Designing a minibinder for an AsnC-family transcriptional regulator

The binder covers a patch of this AsnC-family transcriptional regulator made up of a helix, a neighbouring strand with an exposed backbone edge, and the loop that follows. The surface mixes hydrophobic side chains with charged ones.

Target sequence: MSQKIADPIDRRILRELSADARITNNELAERVGLSASACLRRLRRLEELGVIKGYSAIIDPAFEGWTMTALASVRLSRQHDDEIRMFEAAVLDWAEVLECHLVTGSRDYMLKIMCGGLDDYERFIKEKIAKLKCVDTIETSFVMNTIKARRI

Starting binder sequence: SVPAFRRQLRAVEPYLAAYHEFRRLRAEFGEDDPELARGEREAMQILRGMRIPLNSDDLRELAAEN

Structure prediction before any mutation:
């Protein structure tokens, strides 16, 4: 059990915030049966403990010019520490890559990549992926439709 | 190959646009319209047949371009 939340009020706070992070502290306190000060104190504690990881706006990617999503499978030439370290360090610096997962199976990584069109994707491949000698193959699938994308 | 990769890449957008247009039309004019359903299936089949791989030789070729 990585984290125990035995307090039902804390669970209600988390549920309400998960549904609407813009809820005011006064309204949240009212819904969970606390004073405003007690609610704020609990909220701050949940943040300090890392139970609440943060807050962010969900922004339309088109505003950033990102109109397409690619899911790419990568296989490294060798699965040695040097190749793994090189690939992972590079990926962490690439803003185009929203997710990078080490996966089971015949491929090594699955990447979620955003791009502003297919010329933009080609540029990303040429200037970043292809520059890494550790990458043996990459196979790209473009997302045709996102059926579900829940964030907790 | 690099030319094949580029050719396949450039084909994706028009077929994606067609796929989404048929889905939009079906939502507006009825899921059961047989011509719209056929159009969506044909675009989907073409898109599902697209594989966009780059092997190590392709990647080396791309890396060597200026």

The binder has 66 residues, so every residue named here with a higher number belongs to the target. Its first helix lies across the target's Leu118, Glu122, Phe142 and Met144, its short strand pairs with the target's Ile138 and Thr140, and its tail reaches Lys126.

All structures and binding effects described here are predicted by computation, and none is a laboratory measurement. Each variant is built on, and compared with, the reference: the best design so far, initially the starting binder.

1. What do R26M and N66R do together? Result: The variant scores level with the reference, and neither is kept. Binder position 26 makes no lasting target contact with either side chain. At the tail, Asn66 only grazes the target's Lys126, while Arg66 brings a positive charge near it, and the backbone bond from Ala63 to Lys131 disappears. Neither change appears costly.

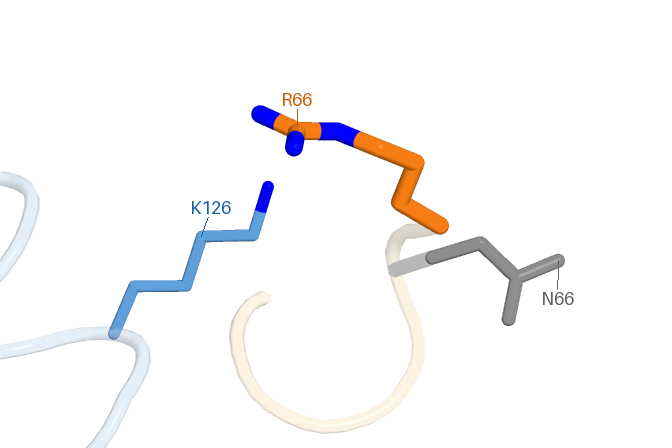
N66R beside Lys126, with the old side chain in gray, the new one in orange and the target's residues in blue. Here and below, any dashes link polar atoms that lie close in one sampled model; a bond that most other predictions lack is treated as absent in the text.

2. What about N66R alone? Result: It is predicted to be harmless, with no gain, and the reference stays. This time Arg66 hydrogen-bonds to the target's Lys126 through its backbone. The same mutation has now been modelled with different contacts, which suggests a mobile chain end.

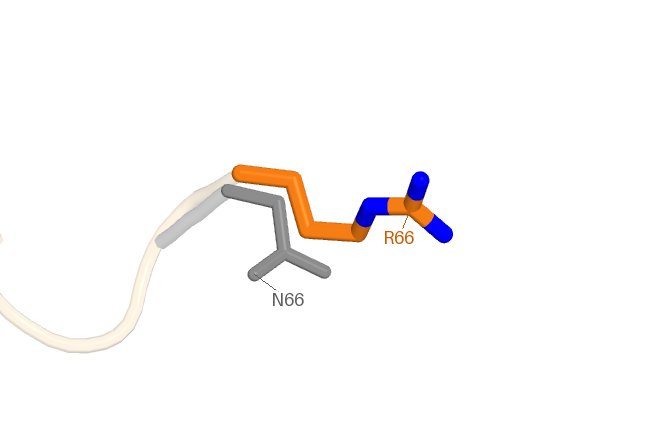
N66R, with no target residue close enough to draw.

3. How does the first helix respond to R6N and L9F? Result: The pair brings a predicted loss and is dropped. Arg6 forms a salt bridge with the target's Glu122, whereas the short, neutral Asn6 makes no lasting contact. Leu9 sits against Leu118, Glu122 and Phe142; Phe9 keeps Phe142 but trades the others for Tyr121. The binder's Val12 also loses Leu118. Lost charge pairing, altered packing or both could be responsible.

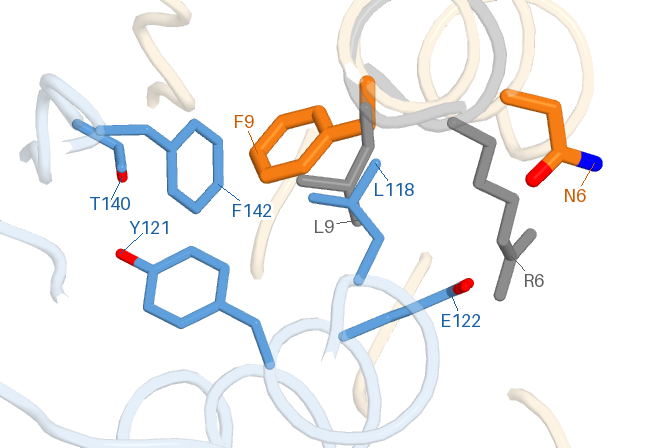
R6N and L9F near the target's Leu118, Tyr121, Glu122 and Phe142.

4. What follows from L16R and R23Y, further along that helix? Result: This variant scores below the reference and is set aside. Leu16 rests on the target's Met144. Arg16 keeps that contact, reaches Met68 and hydrogen-bonds to the backbone of Thr67, while Glu13 loses Leu118. Position 23 only brushes Asn145 either way. A charge may be poorly suited between the methionines, although the mutations are not tested separately.

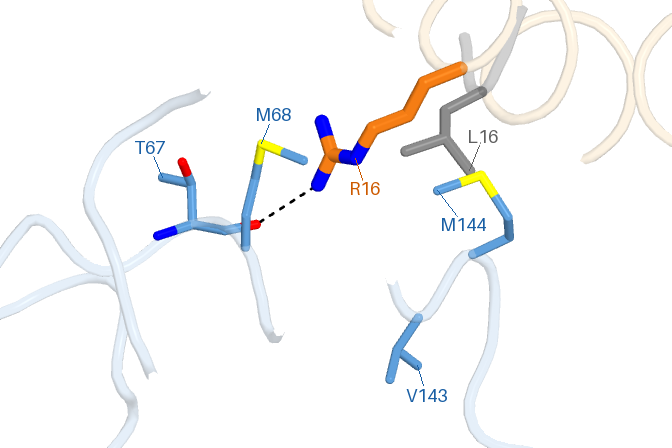
L16R near the target's Thr67, Met68 and Met144.

5. How does L54W fare in the binder's strand? Result: It is predicted to be harmful and is not kept. Leu54 lies against the target's Ile138 and shares a backbone hydrogen bond with it. Trp54 preserves both and also reaches Glu122 and Ile125, while Leu62 gains Ile125 and Lys126. The added contacts do not explain the loss; perhaps the large ring fits poorly between the target's strand and helix.

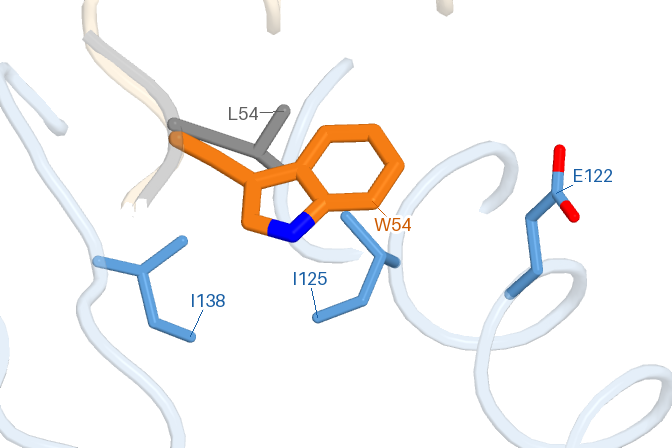
L54W with the target's Glu122, Ile125 and Ile138.

6. Does A4R, near the binder's amino terminus, make a difference? Result: There is no predicted change, so Ala4 stays. Neither alanine nor the long, charged arginine holds a contact with the target, which suggests that this position lies outside the interface.

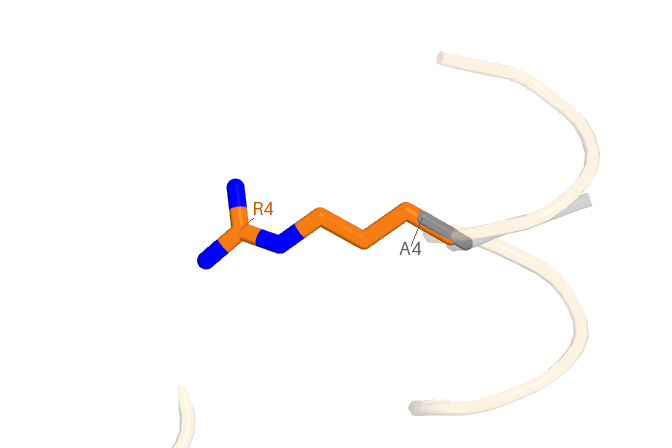
A4R, with no target residue within drawing range.

7. What happens with R6E and L9I? Result: The variant scores below the reference and is discarded. Glu6 replaces the salt bridge to the target's Glu122 with a negative charge beside another negative charge. Ile9 still touches Leu118 and Phe142 but no longer Glu122. Repulsion is a plausible cause, though here, as in variant 3, positions 6 and 9 change together.

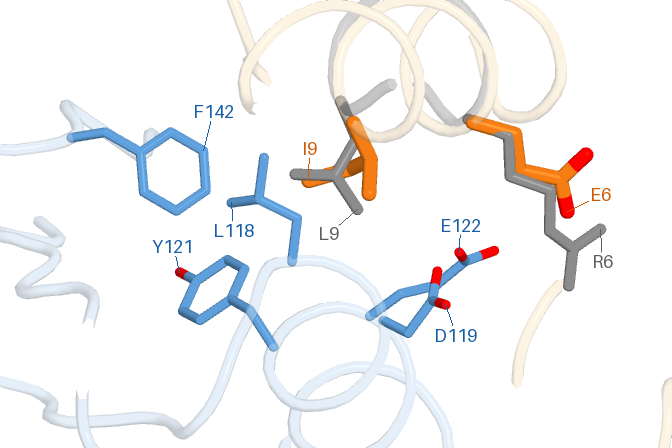
R6E and L9I facing the target's Leu118, Glu122 and Phe142.

8. How do V12I and R51K compare with the reference? Result: Together they are predicted to be harmless, but bring no gain and are not kept. Ile12, one carbon larger than valine, covers the same target residues, Leu118 and Phe142. Lys51 merely skims Glu139, with which Arg51 forms a salt bridge. That bridge may be dispensable, unless the isoleucine offsets its loss.

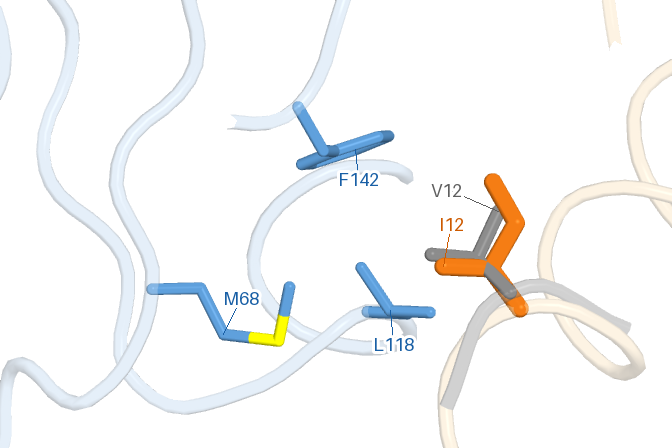
V12I beside the target's Met68, Leu118 and Phe142.

9. What does S56A do at the start of the binder's third helix? Result: It scores about the same, and serine stays. Both residues lie against the target's Asp136 and make a backbone-to-backbone hydrogen bond with it. That bond needs no hydroxyl group, which probably explains the tolerance.

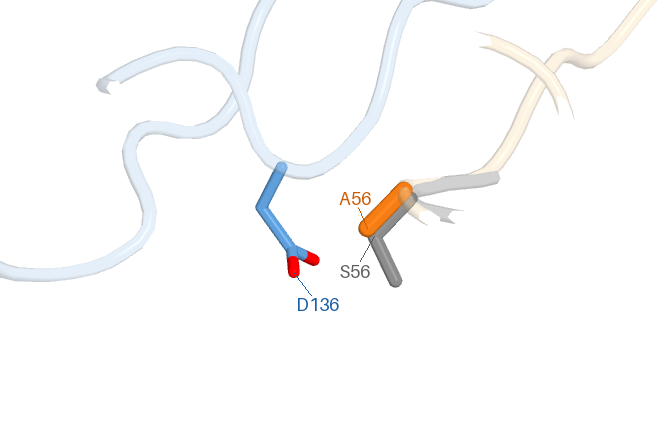
S56A next to the target's Asp136.

10. What is the effect of E13Y? Result: No predicted gain or loss emerges, and the reference holds. Glu13 lies against the target's Met68 and Leu118, whereas Tyr13 only brushes Leu118. In the strand, Ile52 gains contact with Thr140 and Pro53 with Glu139. The aromatic ring seems to find no snug site, even with hydrophobic neighbours.

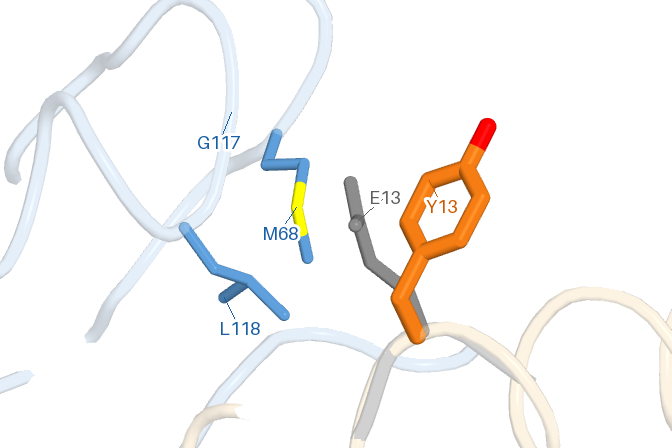
E13Y near the target's Met68, Gly117 and Leu118.

11. What comes of R7E and P14R, both in the first helix? Result: The variant scores above the reference and replaces it, so both mutations carry forward. Neither position holds a target contact before or after, and the only addition is a distant backbone bond from Asn66 to Lys126. Contacts therefore explain little. Proline disrupts helical hydrogen bonding, so removing it may steady the helix, but neither mutation can be credited alone.

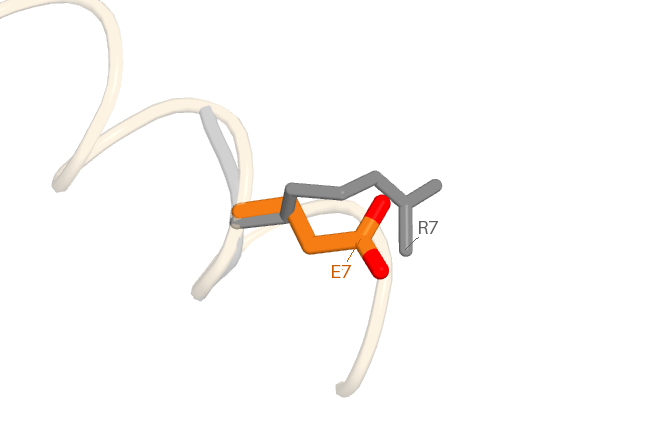
R7E, with no target residue near enough to show.

12. Does S56A behave differently in the new reference? Result: It is again predicted to be harmless, and again is not adopted. Alanine retains serine's contact and backbone bond with the target's Asp136, supporting the idea that the main chain does the work here.

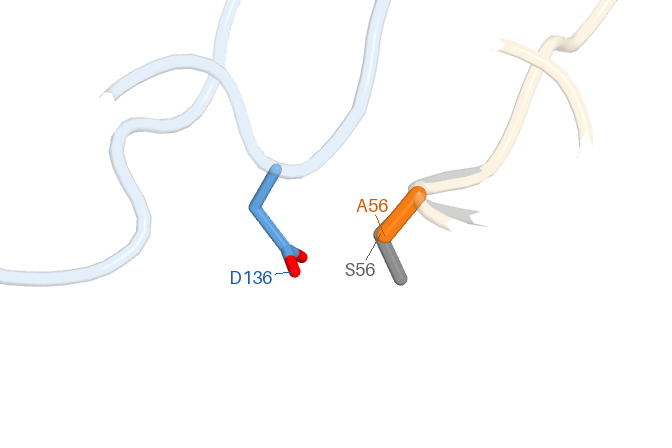
S56A alongside the target's Asp136.

13. What does Y19F, which removes a hydroxyl group, change? Result: The variant scores level with the reference, so tyrosine remains. Both rings rest on the target's Met144, suggesting that the ring supplies the useful surface. Elsewhere, Leu59 loses contact with Ile138 at no evident cost.

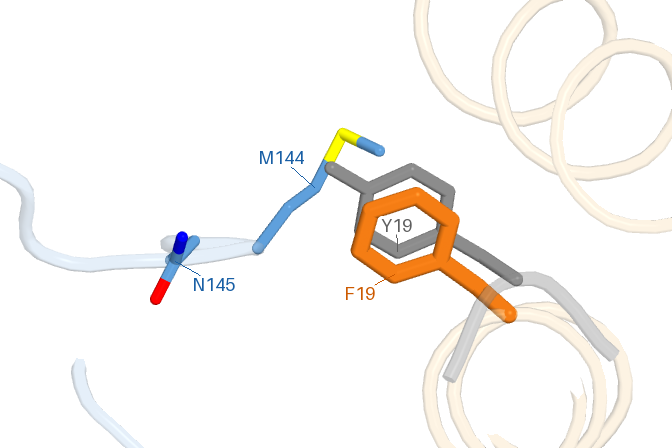
Y19F beside the target's Met144 and Asn145.

14. How does N66R fare in this background? Result: Once more there is no predicted change, and it is left out. Asn66 has a backbone bond to the target's Lys126, which Arg66 only grazes, and Ala63 loses its bond to Lys131. These hydrogen bonds at the tail appear to count for little.

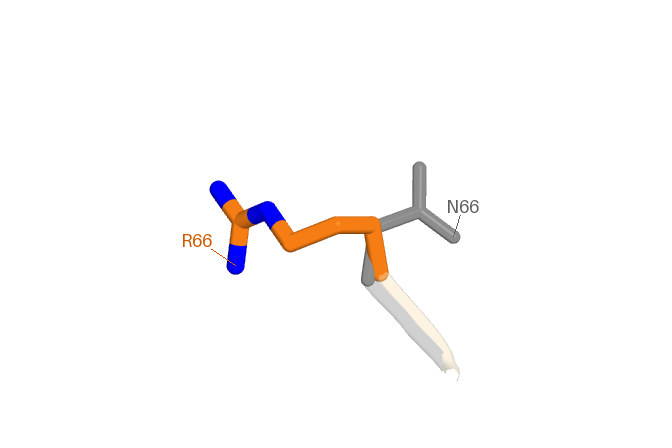
N66R, with no target residue lying close enough to appear.

15. What do L9A and E65R do in combination? Result: They give a large predicted loss and are rejected. Ala9 keeps only the target's Leu118, giving up leucine's contacts with Glu122 and Phe142. Arg65 cannot reproduce the salt bridge from Glu65 to Lys126. New contacts from Phe5 to Tyr121, and from Leu62 to Glu122 and Lys126, do not make up the difference. A hydrophobic gap and a lost charge pair may both contribute, in unknown shares.

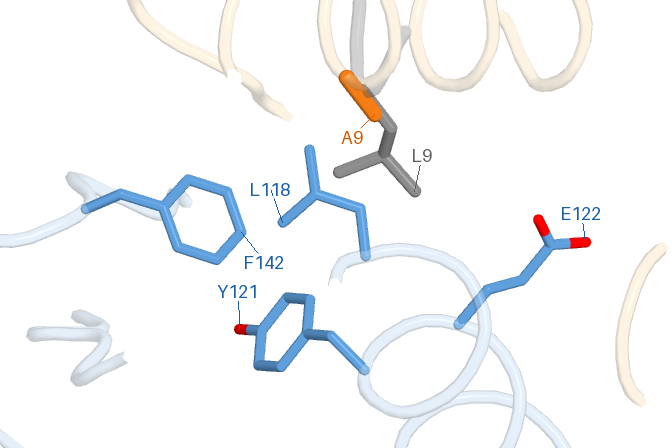
L9A with the target's Leu118, Tyr121, Glu122 and Phe142.

16. How does the strand respond to L54R? Result: The mutation is predicted to be harmful, and leucine stays. Arg54 retains the backbone bond with the target's Ile138 but loses the side-chain contact, and Asn66 lets go of Lys126. Taken with L54W, this suggests a site suited to a medium-sized hydrophobic residue.

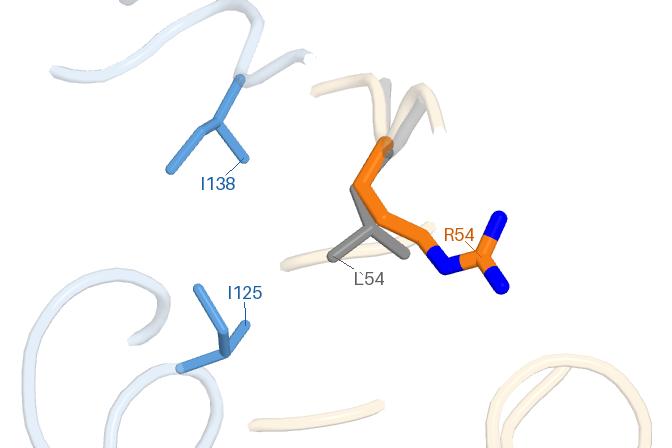
L54R near the target's Ile125 and Ile138.

17. Does the charge reversal E13K matter? Result: It scores about the same as the reference and is not retained. Lysine, like glutamate, lies against the target's Leu118, probably using the nonpolar stem of its side chain. Acidic, basic and aromatic residues all seem acceptable here.

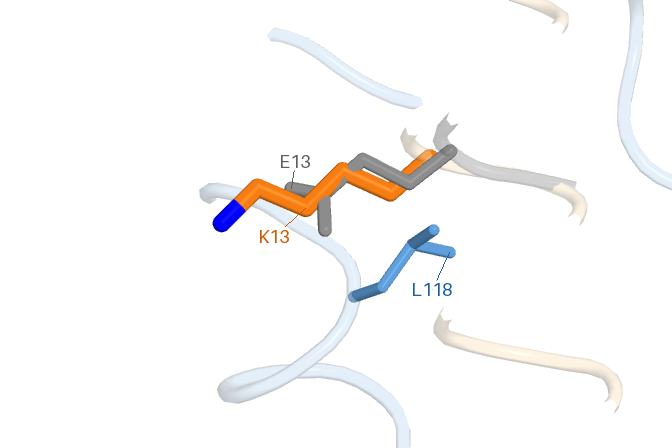
E13K against the target's Leu118.

18. What does P53V do within the strand? Result: It is predicted to be helpful and becomes the reference. Pro53 makes only glancing contact with the target's Ile138 and Glu139, while Val53 sits against Glu139. Phe5 and Leu9 both gain Tyr121; Arg51 stops leaning on Glu139 but keeps its salt bridge, and Ala63 loses its bond to Lys131. Valine favors strand geometry and restores the backbone NH that proline lacks, so it may steady the pairing.

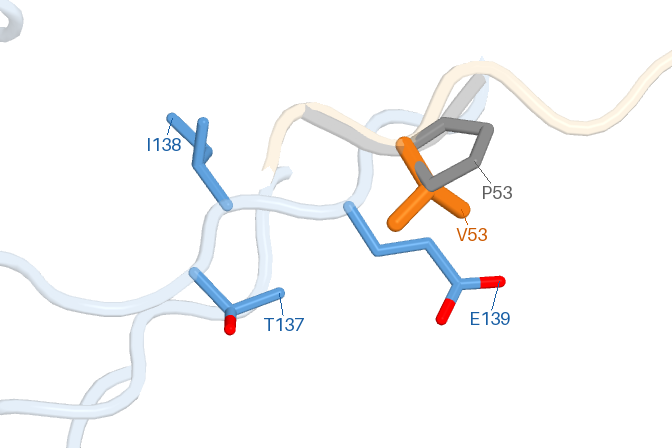
P53V beside the target's Thr137, Ile138 and Glu139.

The best design overall carries R7E, P14R and P53V. It scores far above the starting binder, and its interface is predicted with confidence.

Final binder sequence: SVPAFREQLRAVERYLAAYHEFRRLRAEFGEDDPELARGEREAMQILRGMRIVLNSDDLRELAAEN

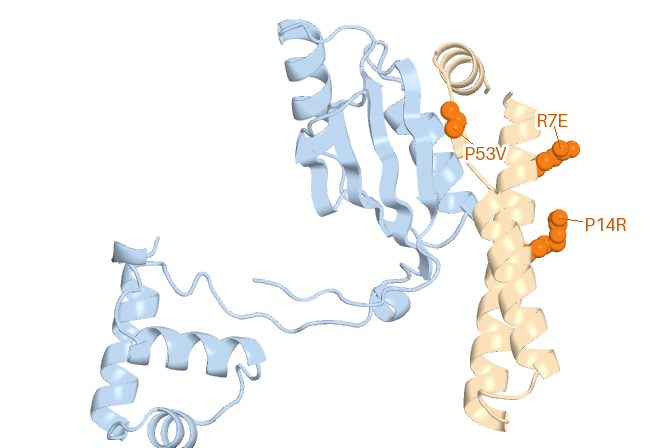
The final complex, with the target in pale blue, the binder in pale orange and the side chains that differ from the start as orange spheres.

What does this target want from a binder? The predictions favor hydrophobic cover over its Leu118, Tyr121 and Phe142, supplied by Leu9 with Phe5 and a valine or isoleucine at 12. Around the target's Met144 they favor nonpolar surfaces: Leu16, an aromatic ring at 19, Met44 and Leu47, with His20 bonding to its backbone. Along the target's strand, binder positions 52, 54 and 56 provide backbone hydrogen bonds, with valine preferred at 53 and leucine at 54.

The favored designs also keep a positive Arg6 opposite Glu122 and a negative Glu65 opposite Lys126. The evidence for positions 6, 9, 16 and 65 comes only from paired mutations, so their individual weights are uncertain. Positions 4, 13 and 66 appear tolerant.

The predictions argue against proline at 53, and possibly at 14, and against tryptophan or arginine at 54. More tentatively, they disfavor shrinking Leu9, placing a charge at 16, or reversing the charges at 6 and 65.